# Mutating a minibinder against DecR

The target is the DNA-binding transcriptional activator DecR from Gammaproteobacteria.

Target sequence: MLDKIDRKLLCLLQQDCTLSLQALADAVNLTTTPCWKRLKRLEDDGILLGRVALLDPEKLGLGLTAFVLIKTQHHSSEWYCRFVTVVSEMPEVLGFWRMAGEYDYLMRVQVADMKRYDDFYKRLVNSVPGLSDVTSSFAMEQIKYTTSLPIE

Starting binder sequence: GKKEVLFELDFEYEDKKTGSSFSVEFKVFYSNGFLHARNRPSEKNPEADAISLIFELLEEILKAIKEKKKLDIEKYKKRAEEIKKKLEKQ

Backbone model:
């Protein structure tokens, strides 16, 4: 169960994961041992998944964002497992969702430019048979993107 | 936002070297700040040189949008027809 101290630790870490154990403990009025035990429990419970750096894709030359909507005529578990395996191994795919509604899947793809997207697209359609509609939507501007969850 | 169709391609062509047939079905439009390319890949020949030619044209369109230039739809339709003719010659 998450209490108010757990929630505050998670909020602090989402804003700055470089905070030391001592700084986190001070912020929640604990000594380091009970603070550490809470953080360990949050990790063991699978709530705190990890800590990562955030990077600017434009400054790294990865300036093309595409959202890819997919329809398929195949709905067997065999086809699904093949599709998920193929897509999950593509480093260009930053997000991959099974959808409800008109489309079956959504991907977020990050690449440098249209030439790299062409390479990705060919690998996708050649590796996965039976894609009946592949709609690529190229974003013109990233207005907001965050990994921070709105926890209270 | 309004949908603005930039071009459509829906045709078949034959590779004269191999005799293989390819189907090209693309619709390209701009809506709500996104450039969209809808493709219905052929089951027989999903990888085709047509995809590369179309994506080259999309790169020009994307550049024009990013530079805030007015989209010259007639130019893009003409370029799409040139792609079709080029593929039909191969």
């Amino acid at each position: 169960m998450l209490d108010k101290i757990d929630r505050k630790l998670l909020c602090l870490l989402q804003q700055d994961c470089t905070l030391s154990l001592q700084a986190l403990a001070d912020a929640v009025n604990l000594t380091t041992t009970p603070c550490w035990k809470r953080l360990k429990r949050l990790e063991d419970d699978g709530i705190l998944l990890g800590r990562v750096a955030l990077l600017d894709p434009e400054k790294l030359g990865l300036g093309l964002t595409a959202f890819v909507l997919i329809k398929t005529q195949h709905h067997s578990s065999e086809w699904y497992c093949r599709f998920v395996t193929v897509v999950s191994e593509m480093p260009e795919v930053l997000g991959f969702w099974r959808m409800a509604g008109e489309y079956d899947y959504l991907m977020r793809v990050q690449v440098a430019d249209m030439k790299r997207y062409d390479d990705f697209y060919k690998r996708l359609v050649n590796s996965v048979p039976g894609l009946s509609d592949v709609t690529s939507s190229f974003a013109m501007e990233q207005i907001k993107y965050t990994t921070s969850l709105p926890i209270e | 936002g309004k949908k603005e169709v930039l071009f459509e391609l829906d045709f078949e062509y034959e590779d004269k070297k191999t005799g293989s047939s390819f189907s090209v079905e693309f619709k390209v439009f701009y809506s709500n700040g996104f450039l969209h390319a809808r493709n219905r890949p052929s089951e027989k020949n999903p990888e085709a040189d047509a995809i590369s030619l179309i994506f080259e044209l999309l790169e020009e369109i994307l550049k024009a949008i990013k530079e805030k230039k007015k989209l010259d739809i007639e130019k893009y339709k003409k370029r799409a027809e040139e792609i079709k003719k080029k593929l039909e010659k191969q």

All structures and binding outcomes here are computed predictions, and none has been measured.

## 1. I to L at position 65

Binder I65, in helix 1, rests against target M140. What happens to binding when it becomes L?

Result: It likely goes up. L65 still meets target M140, and binder K66 now joins it there. Leucine's different branching may seat the helix better against the methionine. This mutant becomes the template, the design on which further mutations are made.

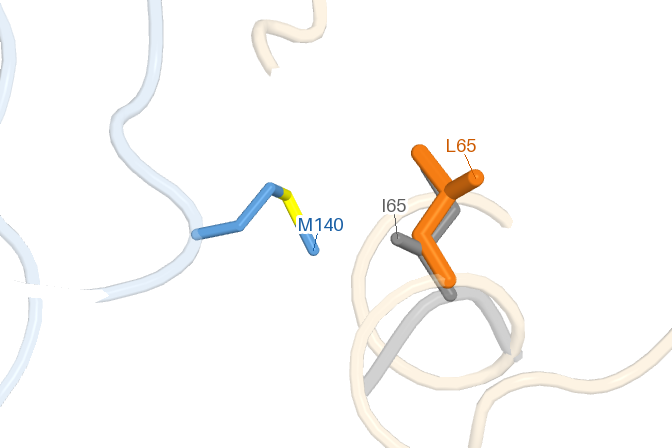
I to L at position 65 beside target M140, with the old side chain gray, the new one orange and the target blue. Each close-up shows one of several predicted models, with close polar atoms joined by dashes; only those that persist from model to model count as bonds in the text.

## 2. A to V at position 37, P to A at position 41

Binder A37, in strand 3, pairs its backbone with target S136, while loop residue P41 touches target V134. Are these mutations worth making?

Result: Probably not, as binding is predicted to fall. V37 adds contact with target F138, but A41 trades target V134 for a backbone hydrogen bond to target S132, and binder P46 leaves target V125. Losing the rigid proline may reshape the loop, though this mutant does not separate the two mutations.

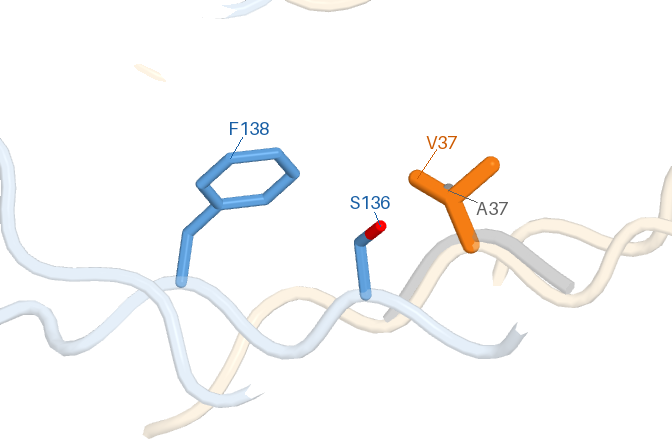
A to V at position 37, with target S136 and F138.

## 3. N to M at position 45, S to T at position 52, K to A at position 89

Binder S52, in helix 1, hydrogen-bonds to target D118 and K122. Binder N45 (loop) and K89 (helix 2) make no lasting target contact. How does target engagement respond?

Result: It probably weakens. T52 keeps both hydrogen bonds, while contacts shift toward target K122 and packing is lost at target F138 and N126. No single mutation can be blamed.

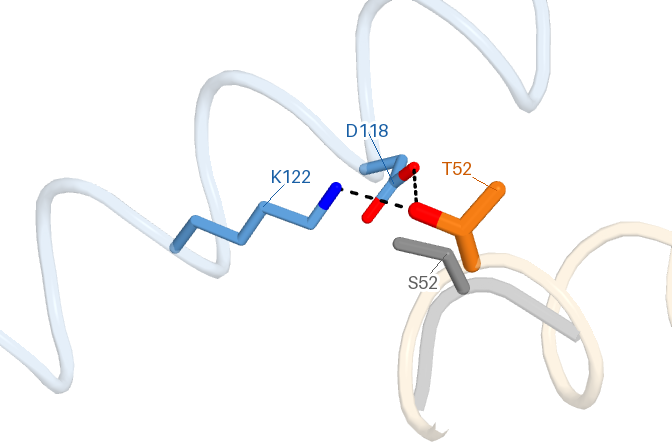
S to T at position 52, with target D118 and K122.

## 4. E to Y at position 47, I to A at position 51

Binder E47, in the loop, touches target K122 and hydrogen-bonds to target N126. Binder I51, in helix 1, lies against target Y121. Does the mutant attach better than the template?

Result: Yes, it is predicted to attach better. Y47 hydrogen-bonds to target D118 and spreads across target D118, Y121, K122 and V125, while A51 only grazes that D118. The ring seems to suit this helical face, and the small alanine may leave it room. Both mutations enter the template.

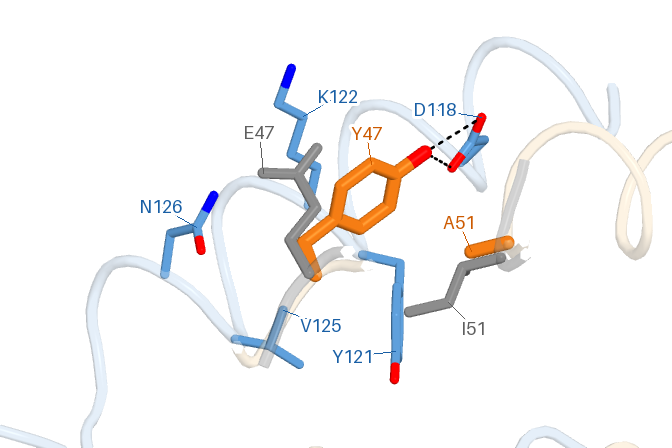
E to Y at position 47 and I to A at position 51, with target D118, Y121, K122, V125 and N126.

## 5. N to I at position 39

Binder N39, in strand 3, touches target Y121 and pairs its backbone with target V134. What does isoleucine here do to binding?

Result: It likely drops sharply. The binder can no longer be placed reliably on the target, so there are no new contacts to interpret. A branched, nonpolar side chain may fit poorly where the polar amide sits.

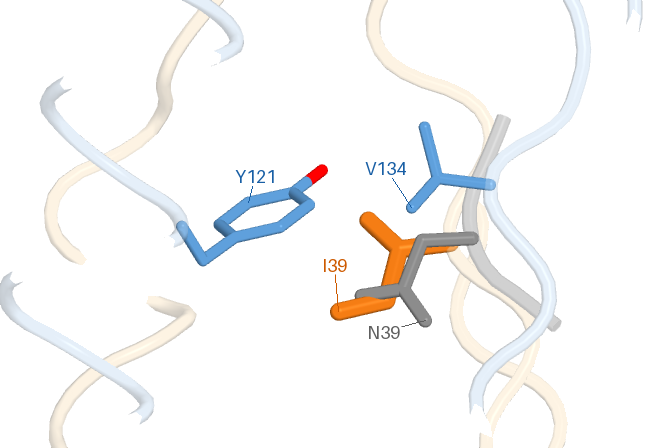
N to I at position 39, with target Y121 and V134.

## 6. N to M at position 45

Binder N45 sits in the loop without a consistent target partner. Is methionine worth trying on its own?

Result: Probably not, since a large loss of binding is predicted. M45 finds no partner either, while binder P46 loses target V125 and binder Y47 loses its hydrogen bond to target D118. Asparagine often stabilizes turns, so it may hold these neighbors in position.

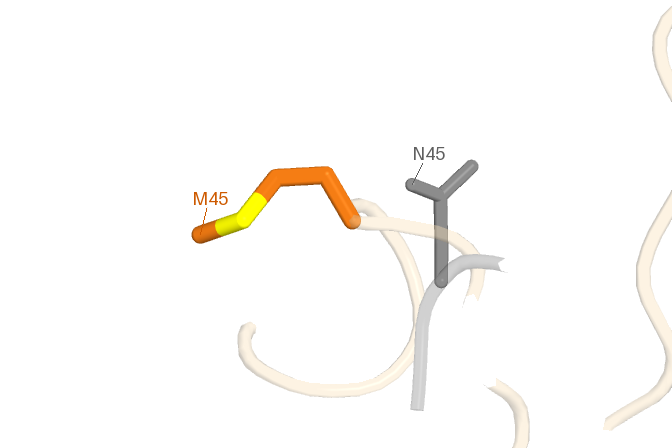
N to M at position 45, with no target residue near enough to draw.

## 7. L to A at position 58, I to L at position 73

Binder L58, in helix 1, leans on target M114, and binder I73, in helix 2, has no regular target contact. What follows for target engagement?

Result: It is probably far weaker. No dependable bound arrangement emerges, so contacts cannot show whether one mutation or the pair is responsible.

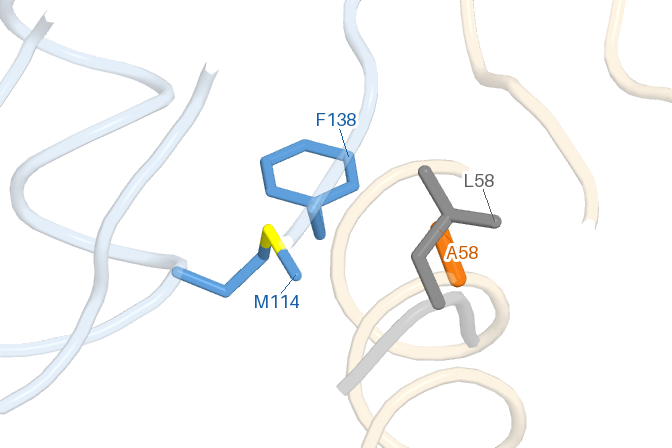
L to A at position 58, with the mutant laid onto the template's pose beside target M114 and F138.

## 8. N to M at position 45, A to I at position 51, E to G at position 59

Binder N45 has no stable target contact. In binder helix 1, A51 grazes target D118 and E59 touches target M114. Do these mutations improve attachment?

Result: No, the binder is expected to attach much less well. I51 reaches target Y121 and K122, but M45 only brushes target N126 and G59 scarcely meets target M114. The salt bridge to target D133 passes from binder R40 to R38. Glycine may loosen the helix, although M45 alone already brings a large predicted loss.

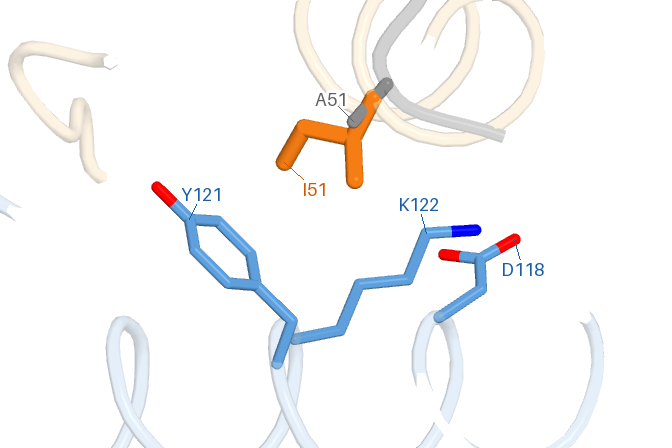
A to I at position 51, with target D118, Y121 and K122.

## 9. N to M at position 45, A to I at position 51

Binder N45 lacks a target partner, and binder A51 skims target D118. What happens to binding when just these two change?

Result: It likely falls steeply. I51 touches target Y121, and M45 stays unengaged. These contacts do not explain the loss, but it agrees with the behavior of M45 alone.

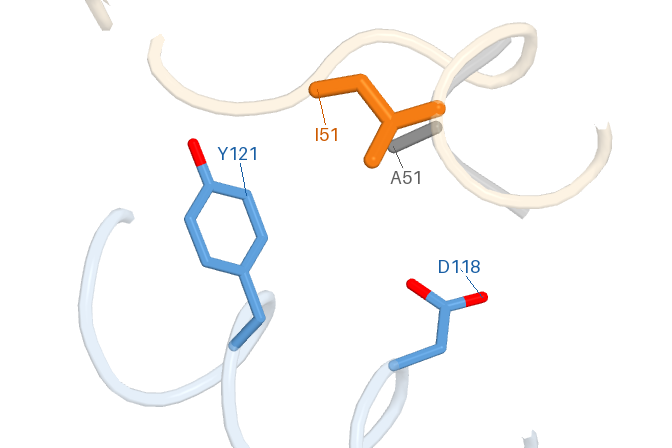
A to I at position 51, with target D118 and Y121.

## 10. P to A at position 41

Binder P41 now nestles against target V125 and V134. Is alanine a worthwhile swap?

Result: Probably not, as predicted binding is much lower. A41 makes a backbone hydrogen bond to target S132 but leaves both valines, and binder Y47 loses its hydrogen bond to target D118. Proline likely supplies both a nonpolar surface and a fixed loop shape, which also fits mutant 2.

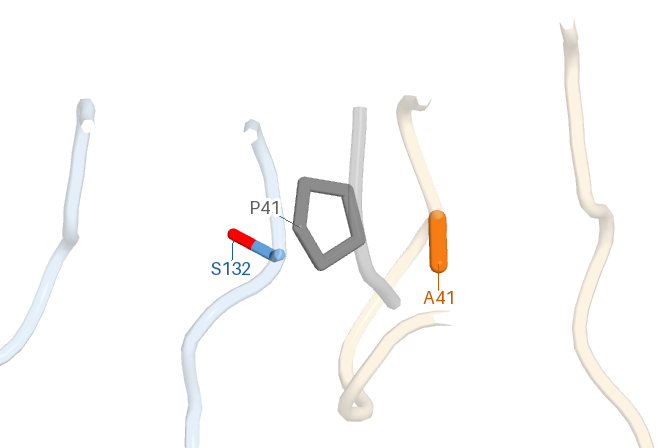
P to A at position 41 near target S132, with the old binder laid onto the new pose.

## 11. L to A at position 35, F to L at position 55

Binder L35, in strand 3, meets target F138 through packing and a backbone hydrogen bond. Binder F55, in helix 1, covers target M114, Y117, D118 and Y121. What is the consequence for engagement?

Result: It probably weakens greatly, and the binder's placement becomes uncertain. Shrinking two hydrophobic side chains may hollow out the interface, though their separate effects are unknown.

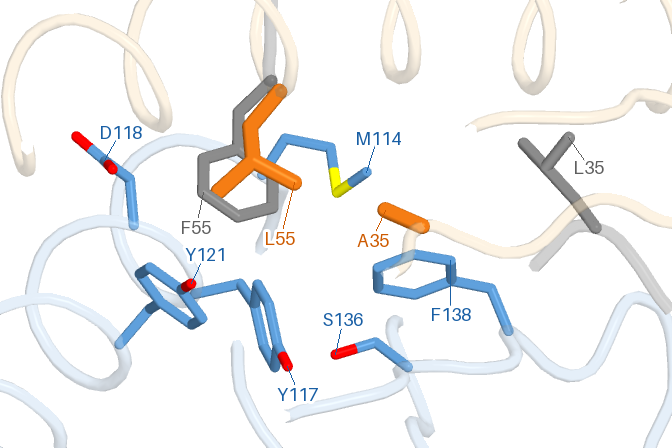
F to L at position 55 and L to A at position 35, with target M114, Y117, D118, Y121, S136 and F138.

## 12. A to L at position 37, R to E at position 40, E to W at position 59

On the binder, A37 pairs with target S136, R40 in the same strand forms a salt bridge with target D133, and E59 touches target M114. Does this mutant hold on better?

Result: No, its predicted attachment is much poorer. L37 keeps the backbone bond without adding packing, W59 lies against target D113 and M114, and E40 touches target S132. Placing a negative charge near target D133 is a plausible cost, but binder R38 takes over the salt bridge, and no mutation is tested alone.

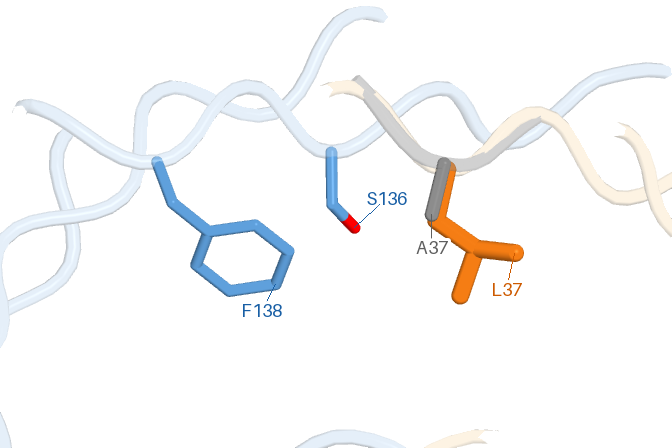
A to L at position 37, with target S136 and F138.

## 13. F to Y at position 55, E to D at position 59

Binder F55 spans target M114, Y117, D118 and Y121, with binder E59 also on that methionine. Which way does binding move?

Result: It likely goes far down. Y55 loses target Y121. D59 hydrogen-bonds to the backbone of target M114 but sits near the similarly negative target D113. The added hydroxyl, the charge repulsion or both could be responsible.

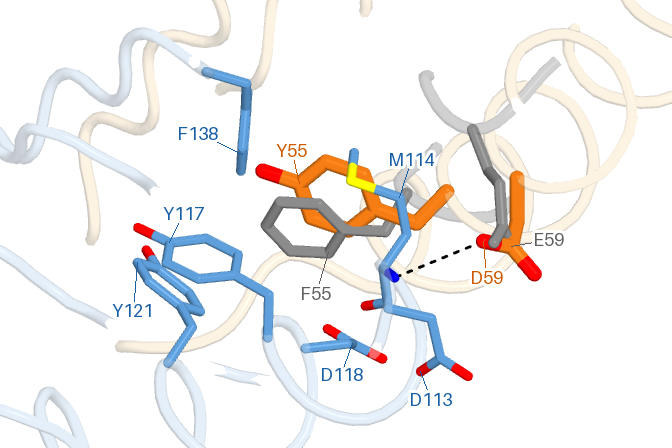
F to Y at position 55 and E to D at position 59, with target D113, M114, Y117, D118, Y121 and F138.

## 14. F to M at position 34, N to M at position 39, F to V at position 55

In binder strand 3, F34 touches target A139 and N39 meets target Y121 and V134. Binder F55 covers target M114, Y117, D118 and Y121. Is this combination worth it?

Result: Probably not, because binding is predicted to fall a long way. M34 shifts to target S137 and M39 keeps the old partners, but V55 reaches neither target Y117 nor Y121. Lost aromatic packing is one possible cause among the three changes.

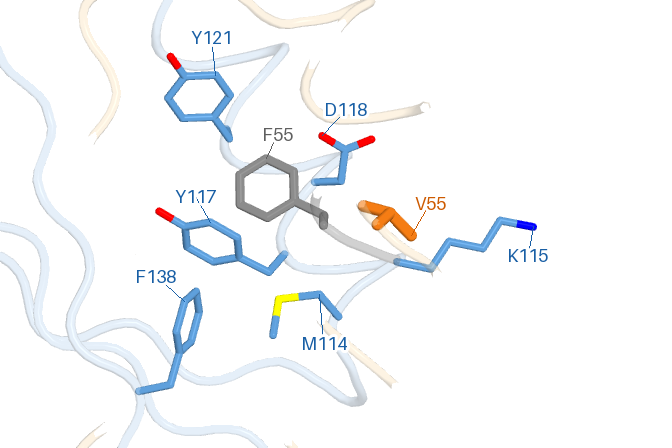
F to V at position 55, with target M114, K115, Y117, D118, Y121 and F138.

## 15. L to I at position 87

Binder L87, in helix 2, makes no persistent contact with the target. What should isoleucine do to engagement?

Result: It probably weakens it. I87 has no target partner either, so the contacts offer no explanation.

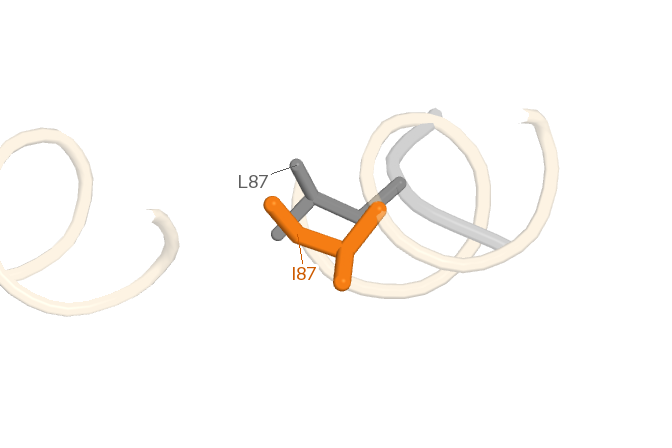
L to I at position 87, with no target residue near enough to draw.

## 16. A to V at position 37, S to T at position 52, L to A at position 58

On the binder, A37 pairs with target S136, S52 now only brushes target D118, and L58 rests on target M114. Does the binder attach better after these mutations?

Result: Yes, better attachment is predicted. V37 keeps its backbone bond and touches target F138, as binder F34 and F55 now do. T52 hydrogen-bonds to target D118, while A58 hardly reaches target M114. Closer packing around target F138 may explain the gain, but the credit belongs to the set. All three enter the template, although each appeared earlier in a mutant that fared worse.

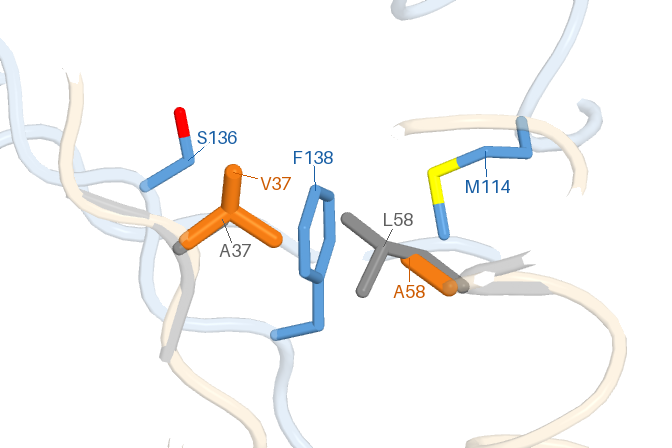
A to V at position 37 and L to A at position 58, with target M114, S136 and F138.

## 17. V to I at position 24, N to M at position 45, A to I at position 51

Binder V24, in strand 2, and N45 have no settled target contacts, while binder A51 grazes target D118. What becomes of binding in this mutant?

Result: It likely declines sharply. M45 gains target N126 and I51 gains target Y121 and K122. However, binder F34 leaves target F67 and F138, and binder P41 leaves target V134. The local gains may come at the expense of fit along the strand.

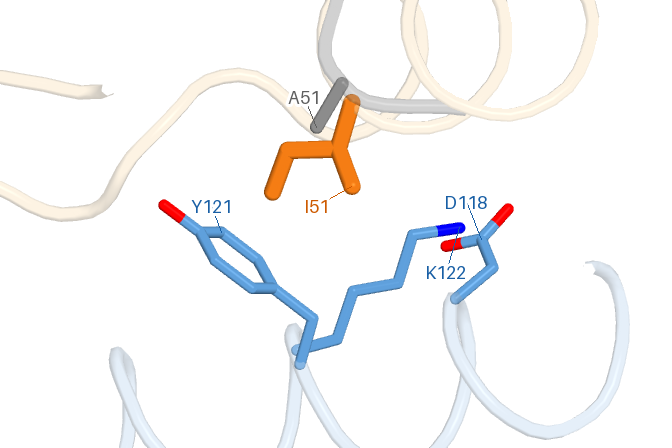
A to I at position 51, with target D118, Y121 and K122.

## 18. A to I at position 51

Binder A51 makes only glancing contact with target D118. How does restoring the original isoleucine, by itself, affect engagement?

Result: Engagement is probably much weaker. I51 settles on target Y121 and K122, while binder Y47 loses both, along with its hydrogen bond to target D118. The two side chains appear to compete for one surface here.

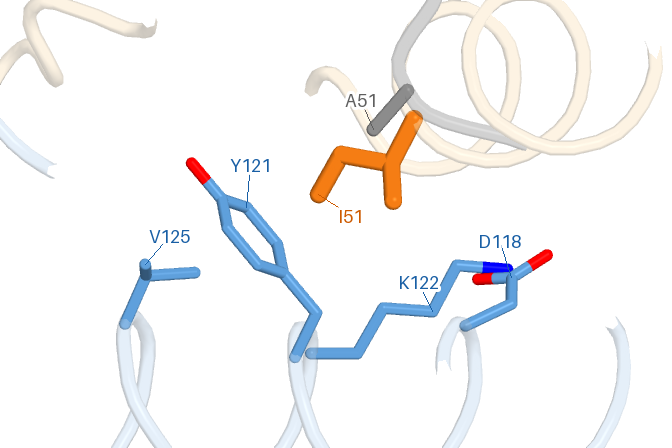
A to I at position 51, with target D118, Y121, K122 and V125.

## Which design comes out best?

Mutant 16 does, with predicted binding far better than at the start. It carries A to V at position 37, E to Y at position 47, I to A at position 51, S to T at position 52, L to A at position 58 and I to L at position 65.

Final binder sequence: GKKEVLFELDFEYEDKKTGSSFSVEFKVFYSNGFLHVRNRPSEKNPYADAATLIFELAEEILKALKEKKKLDIEKYKKRAEEIKKKLEKQ

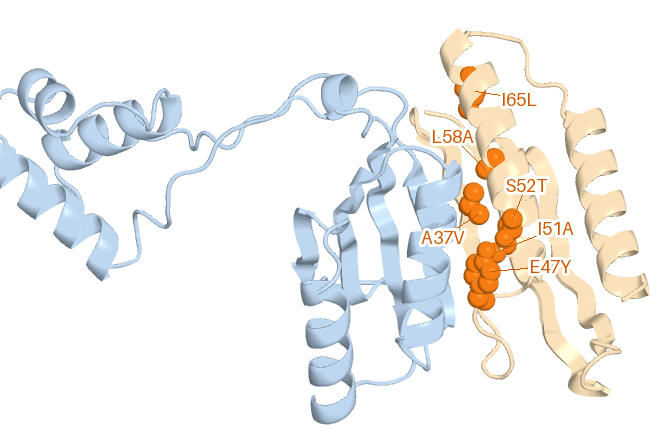
The whole final complex, with the target pale blue, the binder pale orange and side chains that differ from the start as orange spheres.

## What does DecR want from a binder?

The predictions favor a binder strand whose backbone pairs with target V134, S136 and F138 through positions 39, 37 and 35. Along it, the best design places hydrophobic F34 and V37 against target F138, polar N39 against target Y121, and positive R40 opposite target D133.

On the target's helical face, they favor two binder aromatics: F55 over target M114, Y117, D118 and Y121, and Y47 over target D118, Y121, K122 and V125, with a small alanine at binder position 51. Binder T52 adds a hydrogen bond to target D118, E59 meets target M114, and L65 covers target M140. In the binder's loop, P41 and N45 are favored, probably in part for their shape.

The predictions argue against binder I39, A41, M45 and I87, and against I51 alongside Y47. Replacing binder F55 or E59, or reversing the charge of R40, also looks risky, although those mutations appear only in combinations.